The binder covers a surface of a PepSY domain-containing protein from Neisseriaceae where several β-strands meet a loop rich in proline and histidine. This surface offers exposed backbone for hydrogen bonding, a few hydrophobic side chains and scattered charges. All structures and binding effects described here are computed predictions, not measurements.

Target sequence: MKPALLLTALLPLLALSAQAEPISNKDQAVARVSASVARHRLTSLKPECLLFITTESTNSYTVDVHEKHDARCGGDPHTAPRLFGYEVDKASGRMQIDDPVSGETRPIN

Starting minibinder sequence: MRKLKYRGANLIIEAFKKGDNYYPYYELRKPKTGRLLADNYQPDLGKPYPTEEEAEDAAVEQFYDFMERRQ

In the starting model, binder L36, L37 and D39, in and beside strand 4, hydrogen-bond through their backbones to target R82. Binder Y41 pairs with the backbone of target A80, while the binder's helix reaches target E67, P81 and L83. Each design is made from the template, meaning the best design so far, and is compared with it. Substitutions always refer to the binder.

## Design 1: Q62E

Q62E places a negative charge on the helix, where the glutamine only grazes target T79. The design is predicted to bind more weakly, and the starting sequence remains the template. No reliable pose emerges. The shape changes little, so the cost may lie in setting a carboxylate near the interface without a compensating partner.

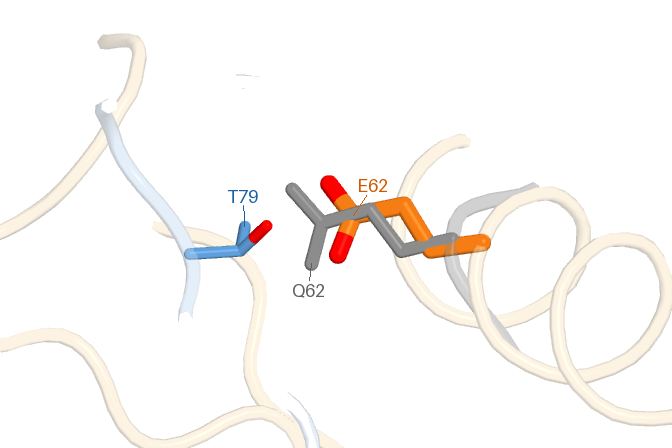
Q62E near target T79, with the old side chain in gray, the new one in orange and target residues in blue. In every panel, a dashed line is a polar contact in that particular model; the text follows the consensus of the predictions, so the two can differ.

## Design 2: Q42K

Binder Q42, in the loop after strand 4, lightly touches target H78 and T79. Replacing it with lysine is expected to enhance affinity, and Q42K enters the template.

K42 packs against target H78, T79 and A80, probably because its long, slender chain can lie along this loop. Binder K30 also gains a hydrogen bond to the backbone of target S102. The gain comes despite the loss of binder L36's bond to target R82 and of binder Y41's contacts with target H66 and the A80 backbone.

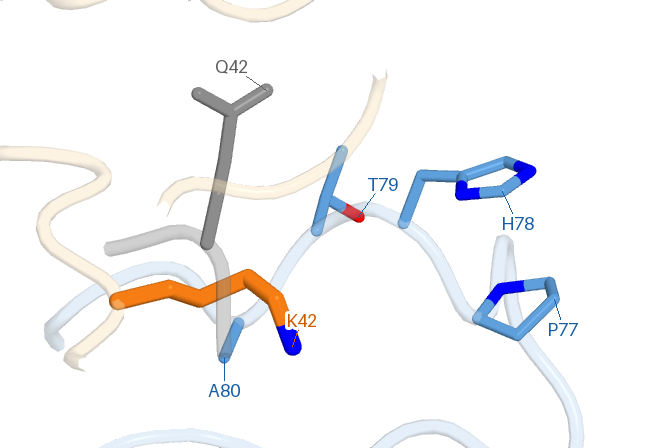
Q42K beside target P77, H78, T79 and A80.

## Design 3: R35N

R35N shortens a loop arginine that packs on target G103 and T105 and hydrogen-bonds to the G103 backbone. This design scores far below the template and is set aside. Its placement on the target is uncertain, but asparagine plausibly lacks the reach to lie across these residues while donating a hydrogen bond.

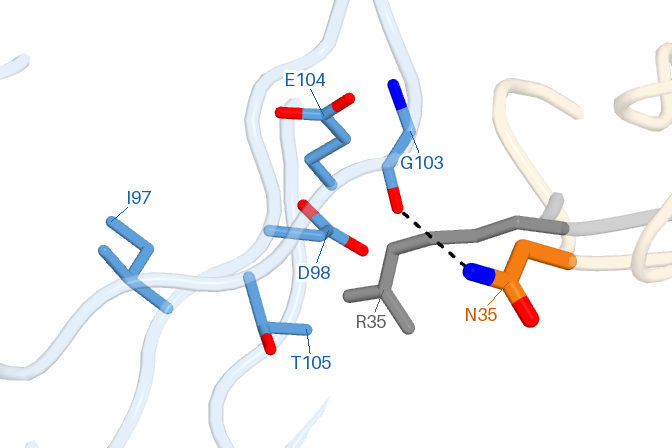
R35N with target I97, D98, G103, E104 and T105.

## Design 4: K42R

K42R keeps the positive charge of the lysine resting on target H78, T79 and A80. The design underperforms by a wide margin in silico, so lysine stays. No dependable complex is obtained. Charge alone evidently does not account for the preference for lysine, and arginine's broad, flat guanidinium group may fit this loop poorly.

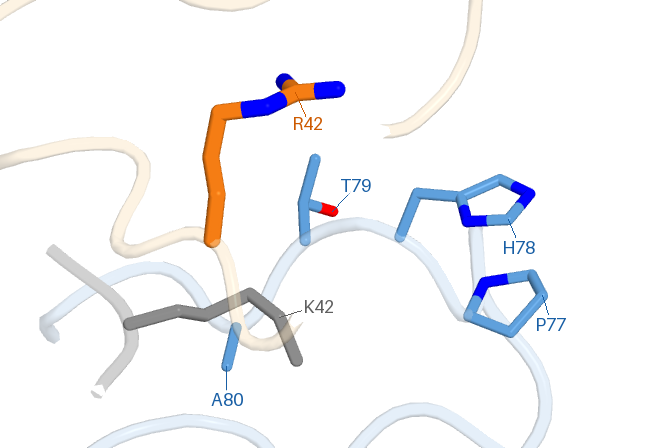
K42R alongside target P77, H78, T79 and A80.

## Design 5: R35E, D39N, K42R, K47R

These substitutions alter binder R35, which contacts target G103 and T105; D39, which pairs backbones with target R82; K42, on target H78 to A80; and K47, on target H78. Predicted binding is much weaker, and none is retained. The pose is unresolved. K42R is already costly alone and could suffice to explain the result, leaving the other effects unknown.

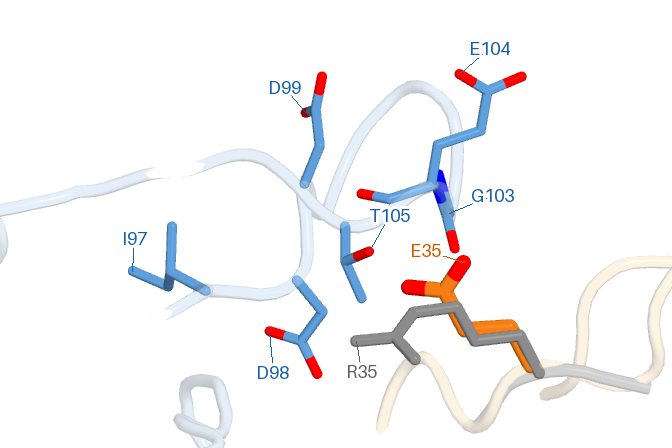
R35E, superimposed on the template's pose, near target I97, D98, D99, G103, E104 and T105.

## Design 6: Y26F, L37F, G46A

All of these positions make only glancing contact: binder Y26 in strand 3 with target P81, L37 in strand 4 with target R82, D99, P100 and G103, and loop residue G46 with target H78. The combination is expected to reduce affinity sharply, and the template stands. No convincing pose is found. A bulkier ring at 37 or a less flexible loop at 46 could be responsible, but neither is tested alone.

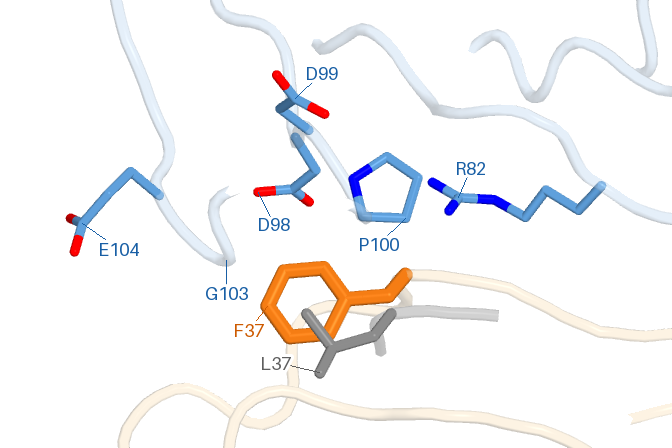
L37F among target R82, D98, D99, P100, G103 and E104.

## Design 7: R35H, K42R, F66P, R69A

Binder R35 and K42, which contact target G103/T105 and H78 to A80 respectively, change together with two helix residues. Binder F66 packs on target P81 and L83, and binder R69 forms a salt bridge with target E67. The design scores far below the template and is discarded.

The model gives no trustworthy arrangement. Besides including K42R, the design removes the salt-bridging side chain and puts a proline in the helix, so several causes are plausible.

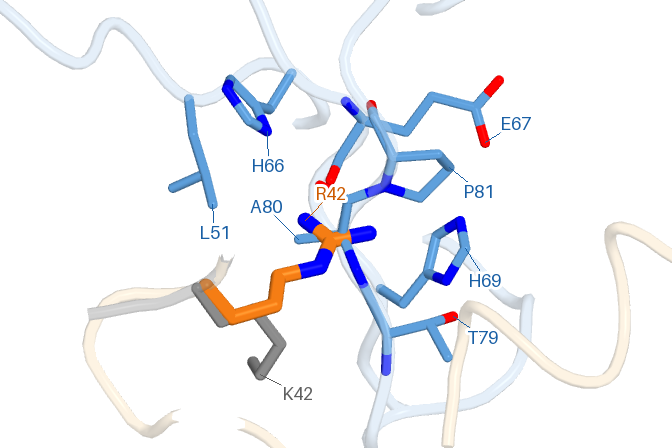
K42R, overlaid on the template's pose, with target L51, H66, E67, H69, T79, A80 and P81.

## Design 8: L37F, A38L

Adjacent residues in strand 4 are enlarged. Binder L37 skims target R82, D99, P100 and G103, and A38 just reaches target R82. The pair is predicted to bind far more weakly and is not kept. With no well-defined pose, one can only infer that added bulk may hold this strand away from the target's backbone.

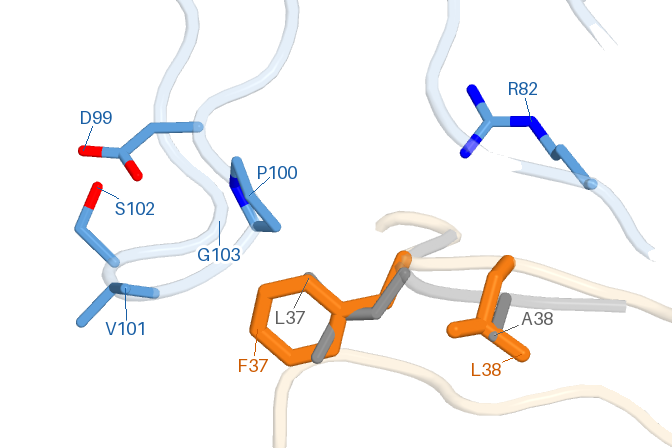
L37F and A38L, superimposed on the template's pose, near target R82 and D99 to G103.

## Design 9: Q62L

Binder Q62, which in this template packs on target T79, becomes a hydrophobic leucine. The design underperforms in silico, and glutamine is retained. The binder's position is again uncertain. Since glutamate is also disfavored, this site may prefer a side chain that is polar but uncharged.

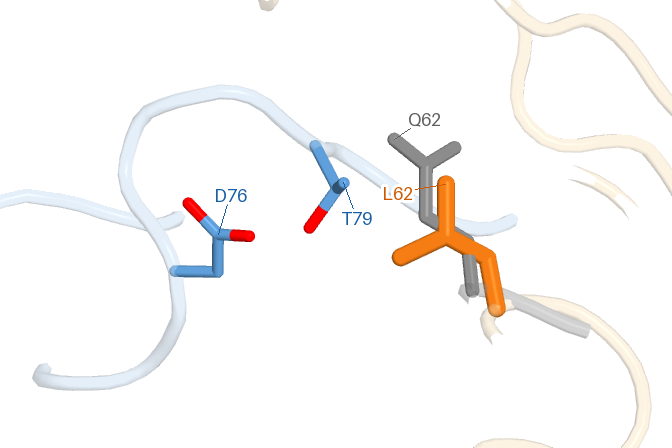
Q62L near target D76 and T79.

## Design 10: N40E

N40E lengthens and charges a loop residue that makes marginal contact with target A80 and P81. It is expected to enhance affinity greatly, and this design becomes the template.

E40 packs on target T79 and P81 and hydrogen-bonds to the A80 backbone. The extra methylene probably brings a good hydrogen-bond acceptor within reach of the loop. Elsewhere, binder Y41 gains packing on target L51 and H66, binder K30 shifts its bond from the backbone of target S102 to that of G103, and binder R35 loses its hold on G103.

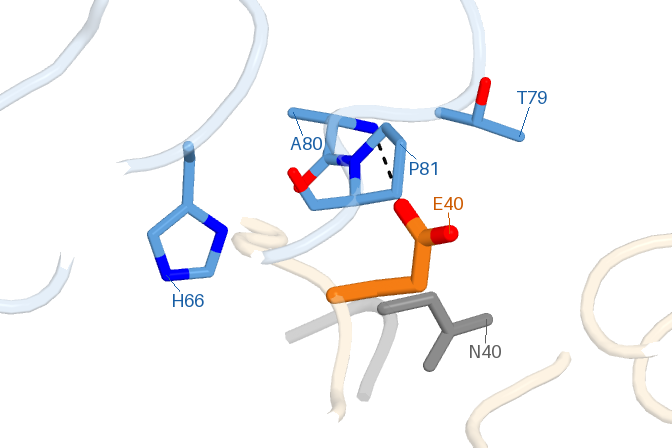
N40E with target H66, T79, A80 and P81.

## Design 11: L37V, K47Y, Q62P

Here binder L37 hydrogen-bonds through its backbone to target R82, K47 lies on target H78, and Q62 on target T79. Substituting all three gives much weaker predicted binding, and the template is unchanged. No pose can be assigned with confidence. Proline at 62 may distort the helix, although its effect cannot be separated from the others.

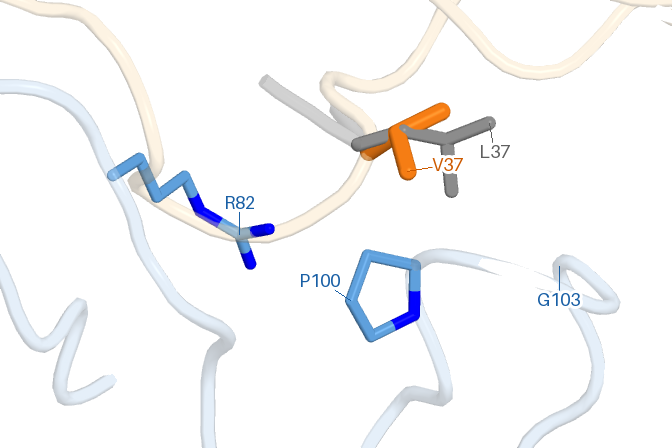
L37V, overlaid on the template's pose, beside target R82, P100 and G103.

## Design 12: N10P, D39N, L45G, V60E

Of these binder positions, only D39 has a steady target contact, its backbone pairing with target R82. N10 is in strand 2, L45 in a loop and V60 in the helix. The design outperforms the template in silico, and all four substitutions carry forward.

N39 preserves the pairing, and the other new residues stay clear of the target. Binder R70 gains a bond to the backbone of target R82, and binder K30 returns from target G103 to S102. Binder K42 loses a bond to the backbone of target H78, and binder F66 its packing on target R82. These shifts suggest a subtle repositioning that cannot be credited to any one substitution.

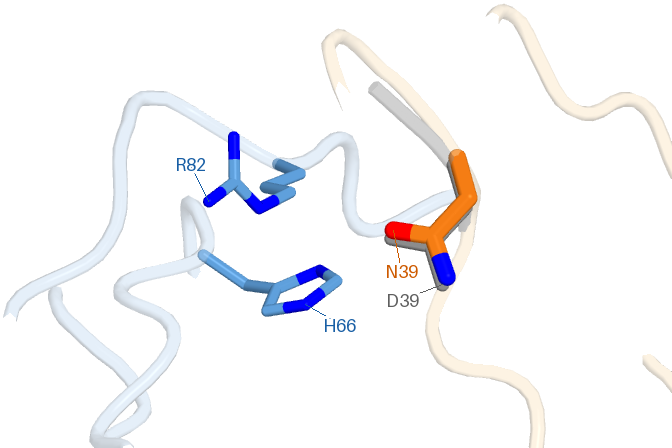
D39N near target H66 and R82.

## Design 13: R35M, N39S, K47E, F66Y

The substitutions span the interface: binder R35 contacts target G103 and T105, N39 pairs with target R82, K47 rests on target H78, and F66 on target P81 and L83. The design scores far below the template and is dropped.

The binder adopts a different pose. The S39 backbone bonds to target K26, and binder Y66 packs on and hydrogen-bonds to target D27, while M35 and E47 have no lasting contact. Changing several anchors at once probably undermines the original arrangement.

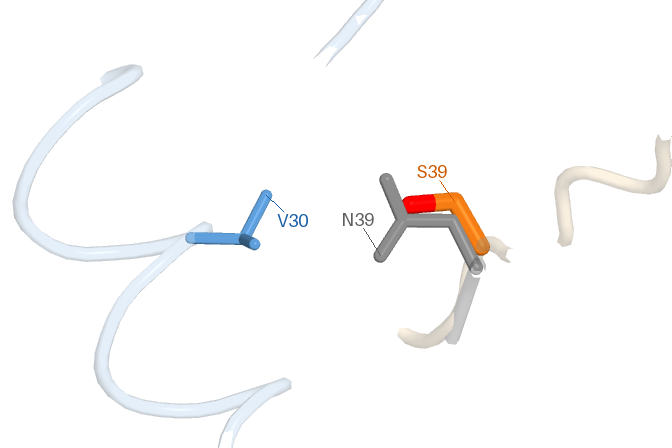
N39S near target V30, with the template superimposed on the variant's pose.

## Design 14: L37V, K47S

Two side chains are shortened: binder L37, whose backbone bonds to target R82, and K47, which packs on target H78. A large reduction in affinity is expected, so neither change is adopted. The complex is poorly defined. Serine may be too short to reach the histidine, and β-branched valine may fit less well than leucine, but their contributions are not isolated.

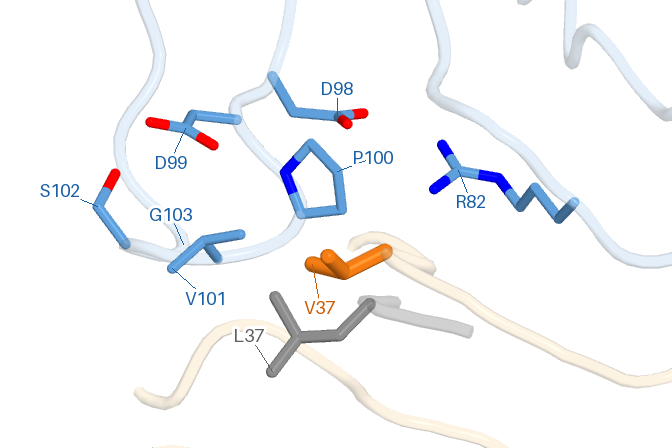
L37V with target R82 and D98 to G103.

## Design 15: Y26M, L37Y

Binder Y26, which brushes target P81, loses its ring, while L37, backbone-bonded to target R82, acquires one. The design underperforms heavily in silico and is not carried forward. It yields no credible pose. Every design replacing L37 has fared poorly, suggesting that leucine's shape suits the site, though each also contains other changes.

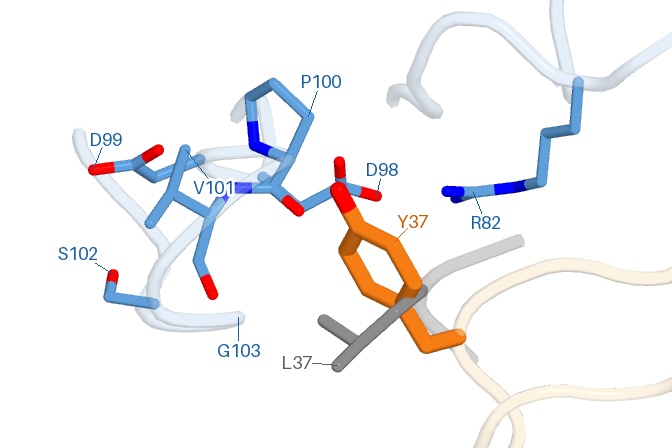
L37Y, superimposed on the template's pose, near target R82 and D98 to G103.

## Design 16: E40T

E40T replaces the glutamate that packs on target T79, A80 and P81 and bonds to the A80 backbone. The design is predicted to bind much more weakly, and E40 stays.

T40 makes no steady contact. Binder K30 and R70 lose their bonds to the backbones of target S102 and R82, respectively, although binder L37 gains packing on target G103. Like asparagine, threonine appears too short to engage the loop firmly, and it also lacks the charge.

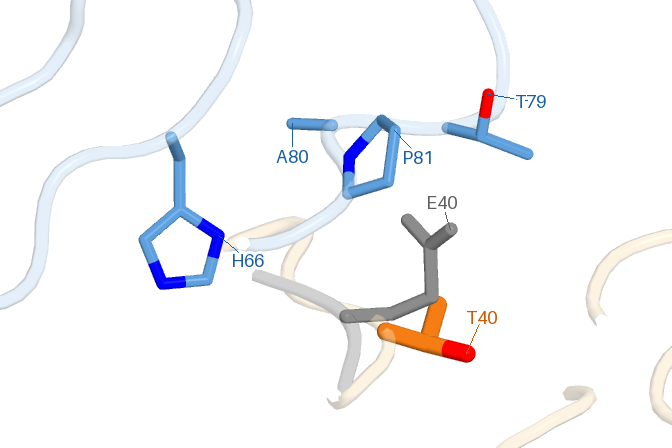
E40T beside target H66, T79, A80 and P81.

## Design 17: A9N, Y41G

Binder A9, in strand 2, has no steady target contact, whereas Y41 packs on target L51, I53 and H66 and pairs backbones with target A80. The design scores above the template and replaces it.

G41 keeps the backbone pairing, and N9 remains off the interface. Binder P43 now packs on target L51, while binder E40 loses its packing on target P81. The aromatic ring is thus dispensable in this context. Glycine may let the loop settle closer, but a contribution from A9N cannot be excluded.

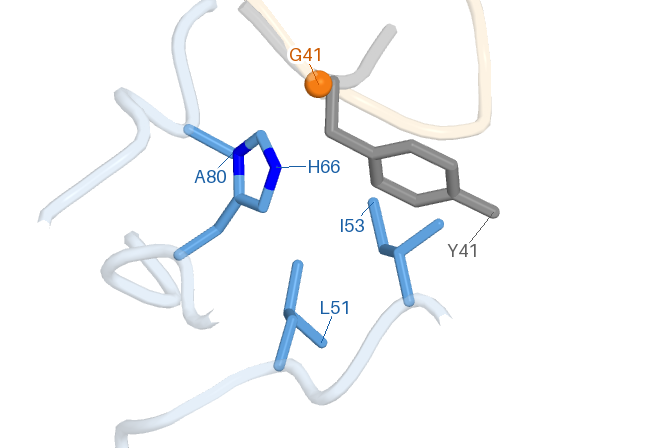
Y41G with target L51, I53, H66 and A80.

## Design 18: P43K

P43K exchanges the loop proline lying on target L51 for a flexible, charged residue. It is expected to reduce affinity substantially, and the proline is kept. No reliable pose is available. Proline probably supplies both a nonpolar surface for the leucine and rigidity in a loop that now contains glycines at 41, 45 and 46.

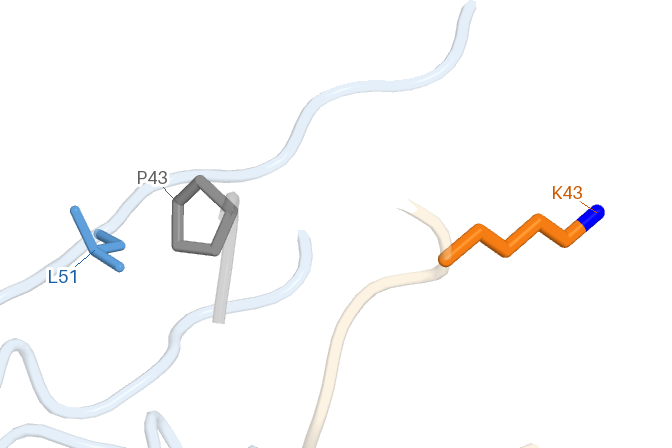
P43K, overlaid on the template's pose, next to target L51.

## Design 19: I12T, F16R, P31A

Binder I12 and F16 in strand 2 and P31 in a loop have no persistent contact with the target. With all three substituted, the design is predicted to bind more tightly and becomes the template. The new residues also stay off the target, and binder K30 loses its packing on target G103. The contacts do not explain the improvement, which may arise within the binder's own fold.

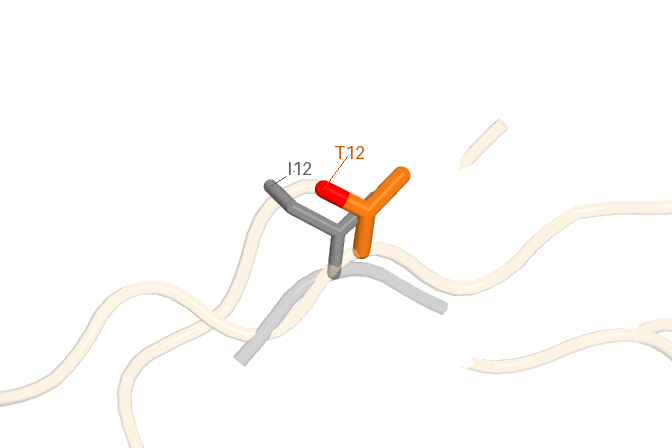
I12T, with no target residue close enough to be drawn.

## Final design and target preferences

Design 19 is the best overall, scoring far above the starting sequence with a confidently predicted interface. It carries A9N, N10P, I12T, F16R, P31A, D39N, N40E, Y41G, Q42K, L45G and V60E.

Final sequence: MRKLKYRGNPLTIEARKKGDNYYPYYELRKAKTGRLLANEGKPDGGKPYPTEEEAEDAAEEQFYDFMERRQ

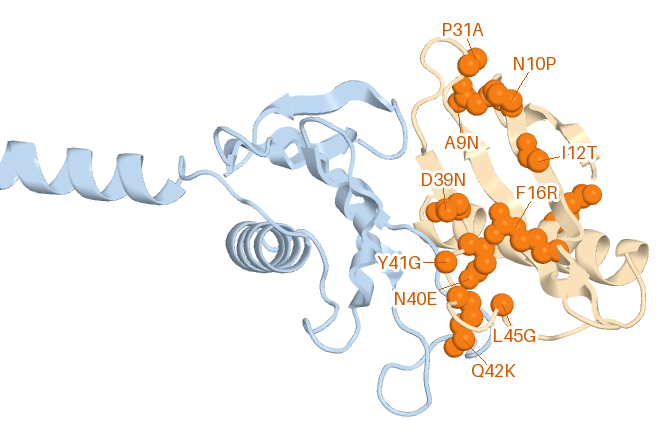
The final complex, with the target in pale blue, the binder in pale orange and side chains that differ from the start as orange spheres.

The predictions favor a binder that follows target P77 to R82 closely. Backbone hydrogen bonds run from binder L36, L37 and N39 to target R82 and from binder G41 to target A80, so position 41 needs no large side chain in this setting. Single substitutions support a long acidic glutamate at binder 40 for the target A80 backbone, a slender lysine at 42 along target H78 and T79, and proline at 43 against target L51. They also support a long arginine at binder 35 across target G103 and T105, and a neutral, polar glutamine at 62 beside target T79.

Further contacts are present in the model but not tested individually. Binder L37 packs on target P100, K47 on target H78 and F66 on target P81. Binder R69 forms a salt bridge with target E67, while binder K30 and R70 bond to the backbones of target S102 and R82, respectively.

The predictions disfavor short side chains at binder 35 and 40, arginine at 42, lysine at 43, and glutamate or leucine at 62. On the weaker evidence of combined substitutions, they also argue against replacing L37 or K47, or placing proline at helix positions 62 and 66.